Engineer: What surface does this nanobody cover on its target, the histidine-containing phosphotransfer protein from Ostreococcus?

The target sequence is MPGGSKSARGVAKPEEDGDADKEEETLEKLEARVKDEKDEALMAELLAMEKIAFDPTNTLLNRGQFNELLDLQTETEPDFMQEIVDMYCDDSHTMLDELKGILTEAEKRTTSGYDAARATLHKLRGASSTLGAEGIQNVCESIREAIVSESVDAMVKGPGSLEELENRLNELKTFLKKYVCVARECTVRKLAR

The starting binder is QVQLVETGGGLVQTGGSLRLSCKASGRAADANVMGWFRQAPGKERDFVAKITKHGGSTTYADSVKGRFTISRDNASNMVYLLMNNLKPEDTAVYYCAAKVLGLGSPRVPESYDYWGQGTQVTVSS

A model of the two together, with the target as the first chain:
Amino acid sequence: MPGGSKSARGVAKPEEDGDADKEEETLEKLEARVKDEKDEALMAELLAMEKIAFDPTNTLLNRGQFNELLDLQTETEPDFMQEIVDMYCDDSHTMLDELKGILTEAEKRTTSGYDAARATLHKLRGASSTLGAEGIQNVCESIREAIVSESVDAMVKGPGSLEELENRLNELKTFLKKYVCVARECTVRKLAR
Amino acid sequence: QVQLVETGGGLVQTGGSLRLSCKASGRAADANVMGWFRQAPGKERDFVAKITKHGGSTTYADSVKGRFTISRDNASNMVYLLMNNLKPEDTAVYYCAAKVLGLGSPRVPESYDYWGQGTQVTVSS
Repeated sequence: MPGGSKSARGVAKPEEDGDADKEEETLEKLEARVKDEKDEALMAELLAMEKIAFDPTNTLLNRGQFNELLDLQTETEPDFMQEIVDMYCDDSHTMLDELKGILTEAEKRTTSGYDAARATLHKLRGASSTLGAEGIQNVCESIREAIVSESVDAMVKGPGSLEELENRLNELKTFLKKYVCVARECTVRKLAR
Repeated sequence: QVQLVETGGGLVQTGGSLRLSCKASGRAADANVMGWFRQAPGKERDFVAKITKHGGSTTYADSVKGRFTISRDNASNMVYLLMNNLKPEDTAVYYCAAKVLGLGSPRVPESYDYWGQGTQVTVSS
């Protein structure tokens, strides 16, 4: 059962046990720590991450959508979520670079540039919907609206812009990389959620 | 148009090693996921390994884990498959494949947009 206070903080970095603002736990260290961790502590860590991620006030992940996907991961297919998350992180990296290359360059903000940007936003929104990443879906729609109104400031800076998109993607990627590692080990050990 | 070209196949003894190379060009060079598949006579094309472009994340078929290593050099658009401790059951035509974008499973041939012509690997006893 989820418990404790709701907070939008604490999802931006994978590091858990030091000064989180200054050091991040490497994937290699995370994997080693998770493999050595006791069942009860591992489940408590998973549930704590889920409480933060599914808090309806932060829009990081929708519980229902994300859990439908997670339910496909089994002890005989324990890498299912890792593979999806790896592809999402790679695809969103490419798509963000494409959006930046168009929308932050005045000479690229042409009819054909905007058509390409809208197509990329559509793809990113779709991939984010698969994971239940509602905040990212909402920002994609806001950027699309900024393109329609040709408001360059709204495209690039502030709420609903590329700036927010990048911040939210970084936050989600950091969370997902840690989450799938812990969840995979819980699945392999057949721990009940 | 040929966008993926495999090299490095051949005949090798059991326990030996080979390194396959795949040169990507055109749209295939833009692929976020590169994979290797193999097909033995009379069988379906089976997943061997994949690697992502930016994160370098790898996945292997269970039958090759610990023996095969996929790697990627994005600057040269090359993908490699190092195959160690080869066994007769590794005998197959090996295909390089490119998946440009999408969350479709990298283990399924239908998710891939471009394919190479294949290179024969034969492992003798």

Analyst: It covers a helical face with an acidic stretch, including the target's Glu83, Asp86, Asp90 and Asp91, beside a more hydrophobic patch around Met87, Tyr88 and Ala127. Residues are numbered sequentially along each chain, without an antibody scheme. Every structure and every verdict on binding here comes from computed predictions of the interface, not from measurement.

Engineer: Would swapping the starting design for Leu101Pro, in CDR3, improve our hit?

Analyst: No, a large setback is predicted. The binder's Leu101 packs against the target's Asp91, and with proline no reliable binding arrangement emerges. Proline restricts the backbone and lacks an amide hydrogen, so it may distort the loop.

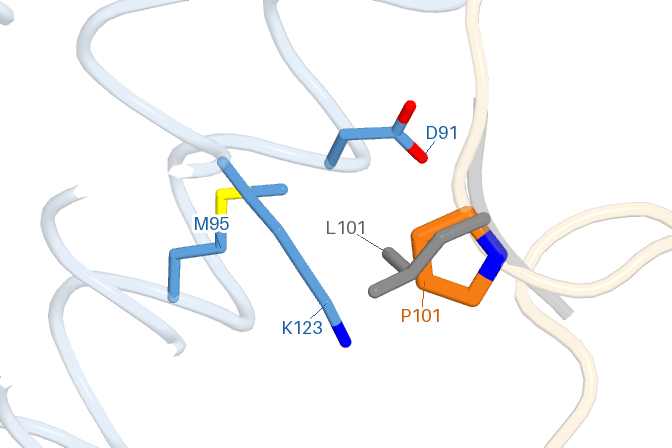
Leu101Pro is shown near the target's Asp91, Met95 and Lys123, with the old side chain gray, the new one orange and target residues blue. Only one of the repeated predictions is pictured each time, with dashes for its possible hydrogen bonds; a bond that most other predictions lack is treated as absent in the text.

Engineer: Does Ser57Ala, in CDR2, reduce the binder's affinity?

Analyst: No, predicted affinity increases, making this the best design so far. Serine hydrogen-bonds to the target's Asp86. Alanine keeps only the packing, but the binder's Lys50 gains a salt bridge to that aspartate. Removing the hydroxyl may free the carboxylate for a charged partner.

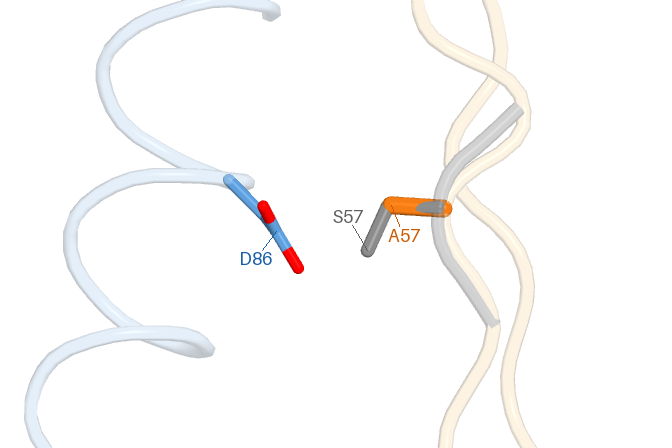
Ser57Ala is shown beside the target's Asp86.

Engineer: With Ala57 carried forward, might Gly55Arg/Ala57Leu be expected to bind more poorly?

Analyst: Yes, much poorer binding is expected. In CDR2, the backbone of Gly55 bonds to the target's Asp90 while Ala57 rests against Asp86. The variant cannot be placed with confidence. Both replacements are bulkier and could crowd the helix, though their effects can't be separated here.

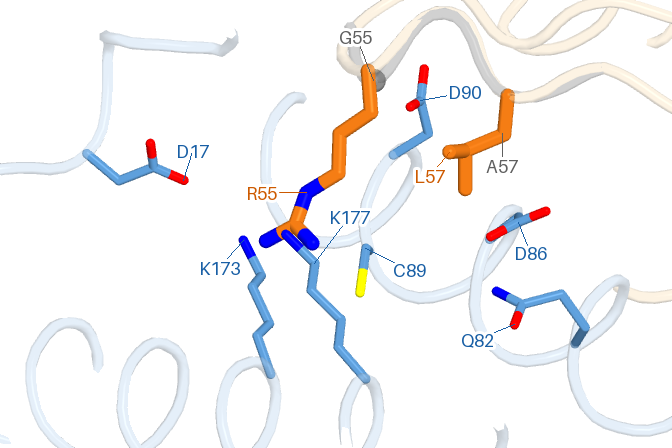
Gly55Arg/Ala57Leu is laid onto the earlier design's pose, near the target's Asp86, Asp90 and Lys177.

Engineer: Would Leu101Met/Gly102Gln be a step up from the best design so far?

Analyst: No, the prediction is a major step back. These CDR3 residues meet the target's Asp91, leucine by packing and glycine through a backbone hydrogen bond, and the variant has no dependable docking position. The loop may need glycine's small size or flexibility, but methionine could also be responsible.

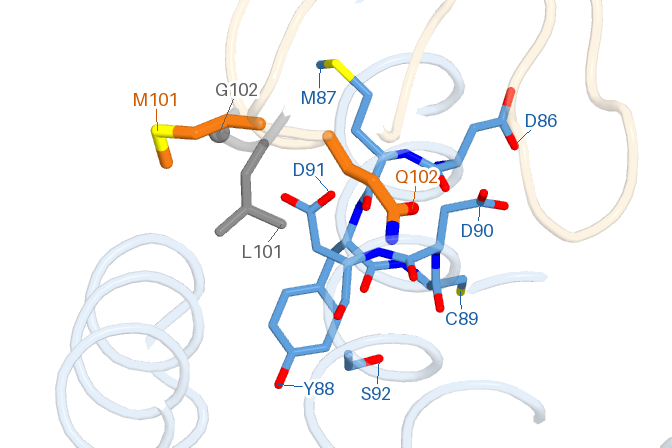
Leu101Met/Gly102Gln is overlaid on the earlier design's pose, near the target's Met87, Asp90 and Asp91.

Engineer: Does His54Asn, in CDR2, weaken binding?

Analyst: Yes, modelled affinity decreases. Histidine packs against the target's Asp90 and His93, bonds to Thr94, and reaches Asp90 through its backbone. Asparagine keeps all that and adds hydrogen bonding to Asp90, so the contacts don't explain the drop. Perhaps the ring fits the surface better.

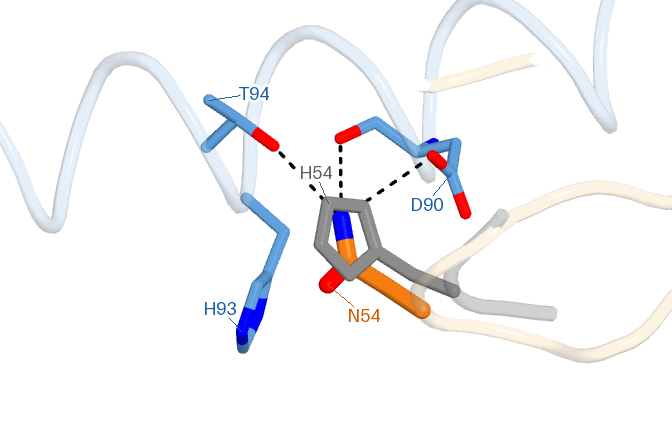
His54Asn is shown with the target's Asp90, His93 and Thr94.

Engineer: Should we expect poorer binding from Asn32Ala/Thr52Pro?

Analyst: Yes, far poorer binding is predicted. Asn32 in CDR1 hydrogen-bonds to the target's Asp91 and Thr94, and Thr52 in CDR2 to Asp90. Neither new side chain can make such bonds, and no convincing complex appears. Either edit, or both, could be the cause.

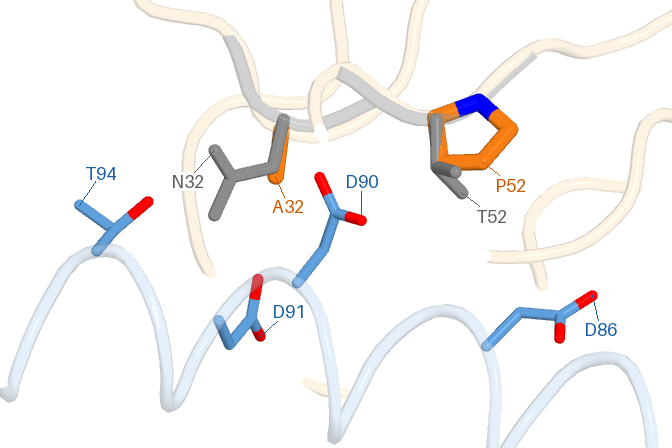
Asn32Ala/Thr52Pro is laid onto the earlier design's pose, by the target's Asp86, Asp90, Asp91 and Thr94.

Engineer: Would switching to Pro106Leu, in CDR3, improve our hit?

Analyst: No, it is a large computed setback. Proline lies against the target's Glu83 and Met87, whereas the leucine variant finds no trustworthy fit. Leucine is hydrophobic too, so the compact ring or its hold on the backbone probably matters.

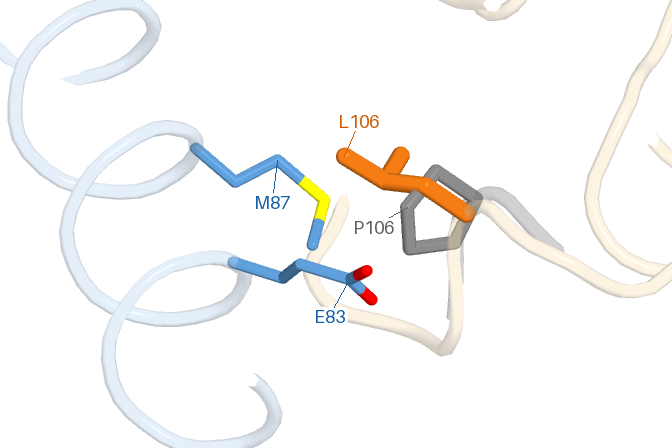
Pro106Leu is shown near the target's Glu83 and Met87.

Engineer: Does Val33Thr, in CDR1, cost affinity?

Analyst: No, predicted affinity rises, and this becomes the best design so far. Valine packs on the target's Met87, which the similarly shaped but more polar threonine only grazes. Meanwhile the binder's Lys99 settles against Met87, and its framework Lys65 forms a salt bridge with the target's Asp79. The benefit may come indirectly from that adjustment.

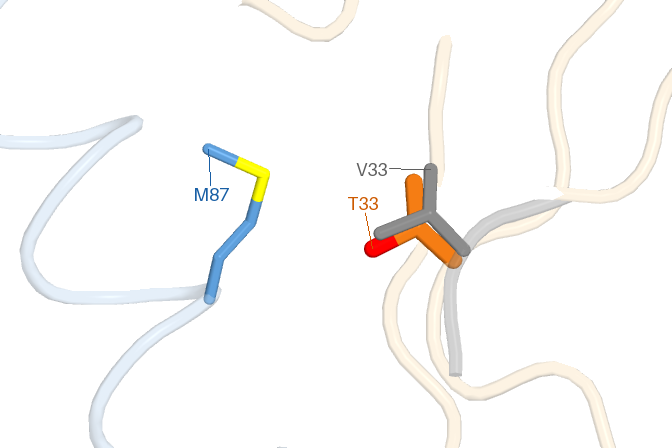
Val33Thr is shown beside the target's Met87.

Engineer: Keeping Thr33 and Ala57, might Lys53Arg/Gly55Glu bind more poorly?

Analyst: No, it is expected to bind better, and takes over as the best design so far. Both CDR2 positions keep their backbone bonds to the target's Asp90, and Glu55 adds a salt bridge with the target's Lys177, although the binder's Asn32 stops packing on Asp90. The new charge pair is a plausible reason, but neither edit appears alone.

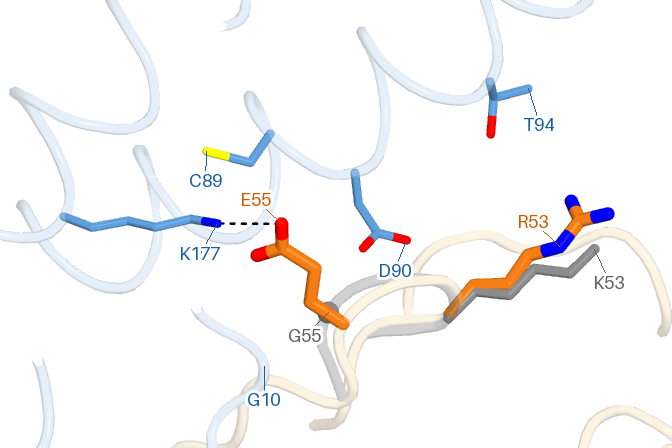
Lys53Arg/Gly55Glu is shown with the target's Asp90, Thr94 and Lys177.

Engineer: Building on that, would Leu103Phe, in CDR3, be an improvement?

Analyst: No, a setback is predicted. Leucine nestles among the target's Met87, Tyr88, Ala127 and Thr130. Phenylalanine trades Met87 for Ile84, and the binder's Lys99 also loses Met87. The larger, flat ring seems to suit this patch less well.

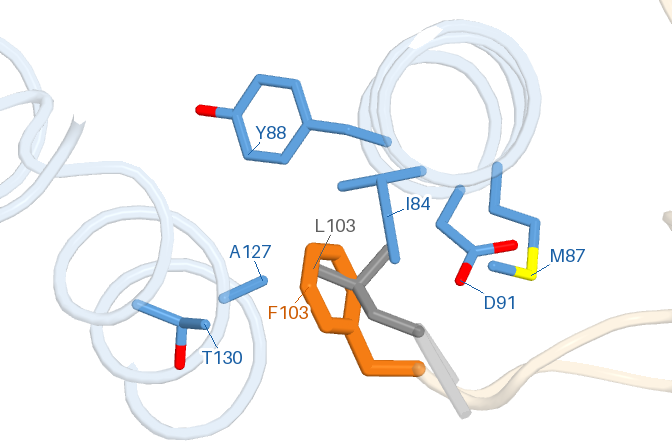
Leu103Phe is shown among the target's Ile84, Met87, Tyr88, Ala127 and Thr130.

Engineer: Does Asn32Gln, in CDR1, lower affinity?

Analyst: Yes, computed affinity falls. Asparagine bonds to the target's Asp91, Thr94 and the backbone of Asp90. Glutamine holds on to Asp90 and Thr94 but loses Asp91. The amide is the same, so the extra carbon probably puts it out of register.

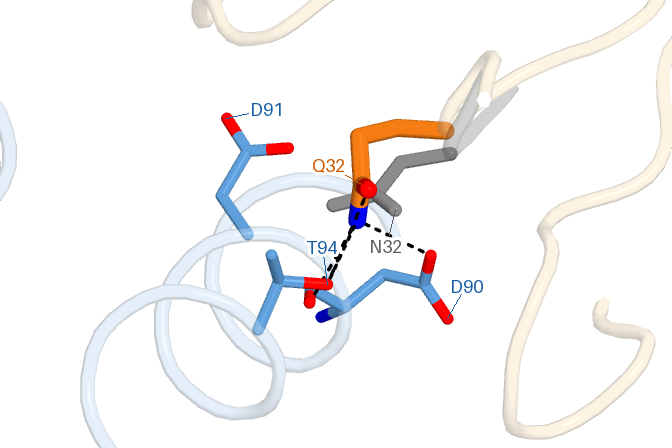
Asn32Gln is shown with the target's Asp90, Asp91 and Thr94.

Engineer: Might Pro106Gly, in CDR3, be expected to bind less well?

Analyst: Yes, much weaker binding is expected. Glycine gives up proline's packing on the target's Glu83 and Met87, and the binder shifts. Its Lys50 moves from Asp86 to Glu83, while its Thr52 and Glu55 lose their bonds to Asp90. Taken with the leucine result, this suggests proline both fills the space and braces the loop.

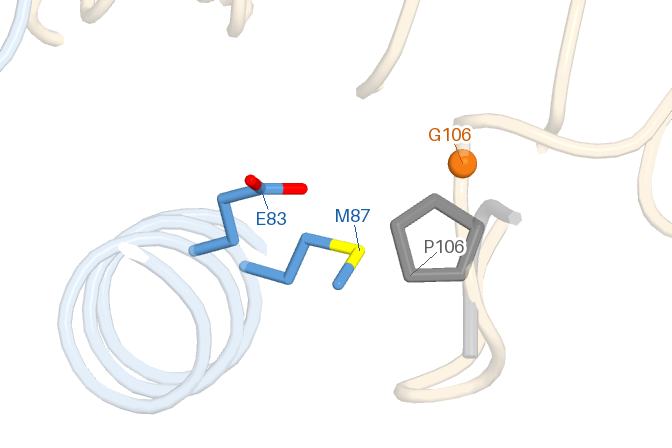
Pro106Gly is shown near the target's Glu83 and Met87.

Engineer: Would trading the best design so far for Thr59His, in CDR2, help?

Analyst: No, it is predicted to be a setback. Threonine packs on the target's Gln82 and Glu83 and hydrogen-bonds to Glu83. Histidine keeps the bond but packs on Asp79 instead. The binder's Lys65 loses its Asp79 salt bridge, and its Lys99 loses Met87. That apparently outweighs relief from the like charges of Lys65 and the target's Arg184.

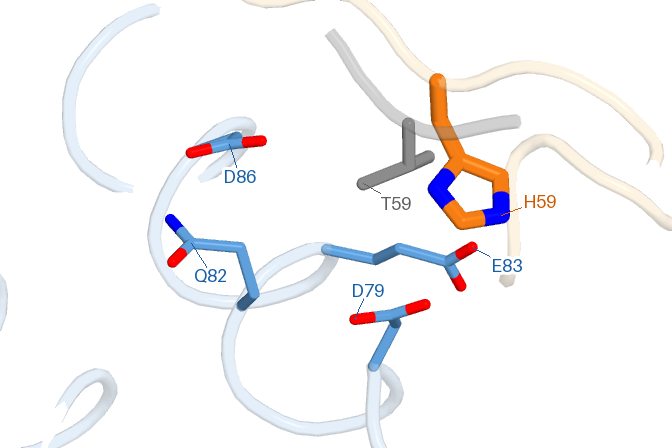
Thr59His is shown with the target's Asp79, Gln82 and Glu83.

Engineer: Does His54Arg, in CDR2, reduce affinity?

Analyst: Yes, predicted affinity decreases. Like histidine, arginine contacts the target's Asp90, His93 and Thr94, but it gains no salt bridge. Nearby, the binder's Asn32 and Glu55 lose hydrogen bonds to Asp90. Since asparagine also fares worse here, histidine's shape may be what suits the site.

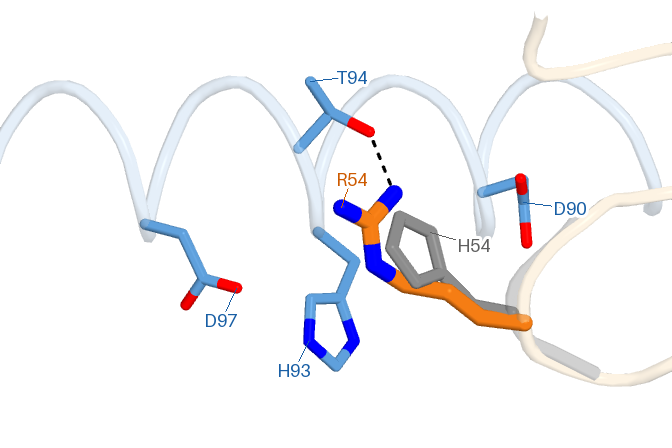
His54Arg is shown with the target's Asp90, His93, Thr94 and Asp97.

Engineer: Is poorer binding likely with Pro106Leu/Arg107Leu, in CDR3?

Analyst: Yes, far poorer binding is expected, with no credible placement on the target. The design gives up proline's packing and arginine's salt bridges to the target's Asp79 and Glu83. Losing that charge looks costly, but Pro106Leu alone is already severely damaging, so arginine's share is unknown.

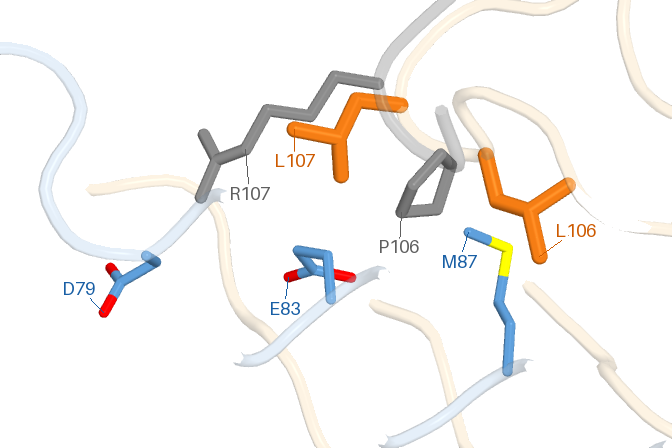
Pro106Leu/Arg107Leu is shown near the target's Asp79, Glu83 and Met87.

Engineer: Would adopting Thr52Tyr, in CDR2, improve our hit?

Analyst: No, the prediction is a large setback. Threonine packs on the target's Asp86 and Asp90 and bonds to Asp90. Tyrosine reaches Met87 as well, but its hydrogen bond goes to Glu83. The binder's Lys50 switches from Asp86 to Glu83, and its Lys65 loses Asp79. The bulky ring probably disturbs the surrounding network.

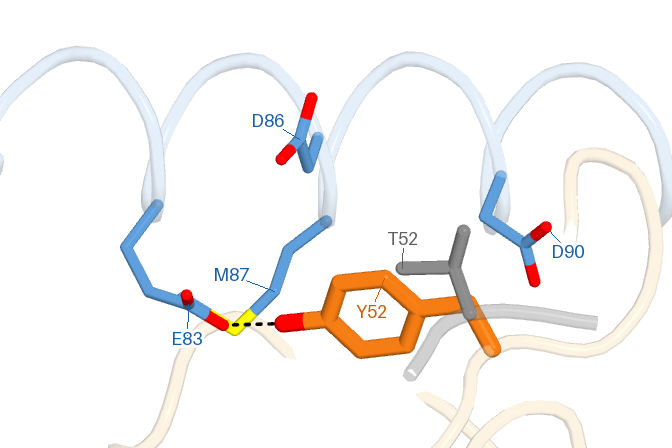
Thr52Tyr is shown with the target's Glu83, Asp86, Met87 and Asp90.

Engineer: Does Glu55Arg, in CDR2, weaken the interaction?

Analyst: Yes, modelled affinity drops sharply. The backbone bond to the target's Asp90 survives, but the salt bridge to Lys177 is exchanged for one to Asp86, and the binder's Arg107 loses Asp79. Even on this acidic face, a positive charge near the target's lysine seems unwelcome, which also fits the earlier design containing Arg55.

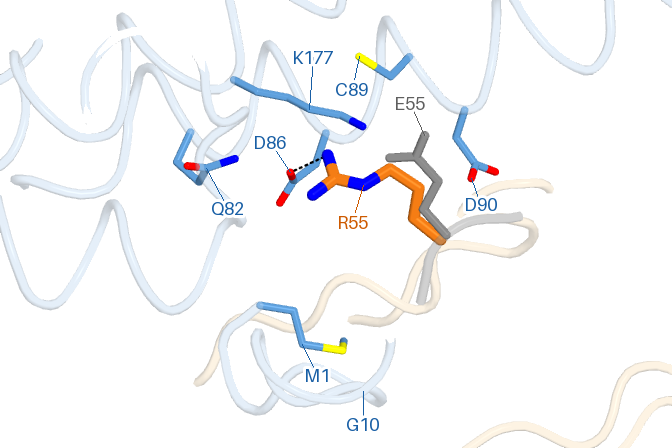
Glu55Arg is shown with the target's Asp86, Asp90 and Lys177.

Engineer: Might Leu103Ile/Gly104Ala, in CDR3, bind more poorly?

Analyst: No, binding is predicted to be similar, so the best design so far stays. Isoleucine keeps the target's Tyr88 and Ala127 but loses Met87 and Thr130. Alanine, like glycine, just brushes Met87, and also grazes Ile84. The binder's Thr33 gains packing on Met87 and its Asn32 on Asp90, which may offset the losses.

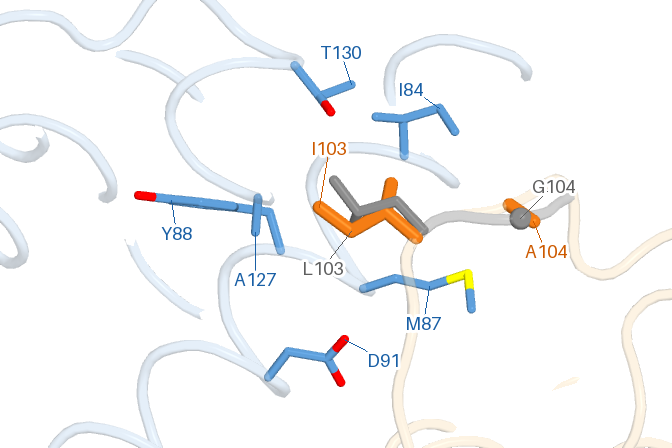
Leu103Ile/Gly104Ala is shown among the target's Ile84, Met87, Tyr88, Ala127 and Thr130.

Engineer: Which design comes out best overall?

Analyst: The one carrying Val33Thr/Lys53Arg/Gly55Glu/Ser57Ala, which has a confidently modelled interface and is predicted to bind far better than the start.

Its sequence is QVQLVETGGGLVQTGGSLRLSCKASGRAADANTMGWFRQAPGKERDFVAKITRHEGATTYADSVKGRFTISRDNASNMVYLLMNNLKPEDTAVYYCAAKVLGLGSPRVPESYDYWGQGTQVTVSS

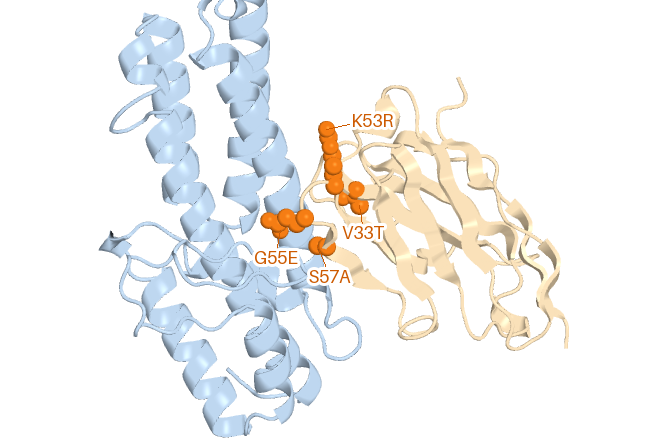
The whole final complex is shown with the target pale blue, the binder pale orange and the side chains that differ from the start as orange spheres.

Engineer: So what does this target want from a binder?

Analyst: The predictions favor closely fitted polar groups around the target's Asp90, Asp91 and Thr94: a short amide at binder position 32, threonine at 52, histidine at 54, and backbone bonds from 53 to 55 and 102. They favor alanine at 57, leaving the target's Asp86 to the binder's Lys50, and threonine at 33 and 59. Charges do best when matched locally, with the binder's Glu55 facing Lys177 and its Lys65 and Arg107 facing the Asp79 and Glu83 end of the helix. The target's Met87 and Tyr88 patch suits a medium aliphatic side chain at 103, with proline at 106.

They disfavor bulky rings at 52, 59 and 103, arginine at 54 or 55, proline at 101, and replacing Pro106. Extra contacts are no guarantee of a gain, especially when they come at the expense of a neighbour's hydrogen bond or salt bridge.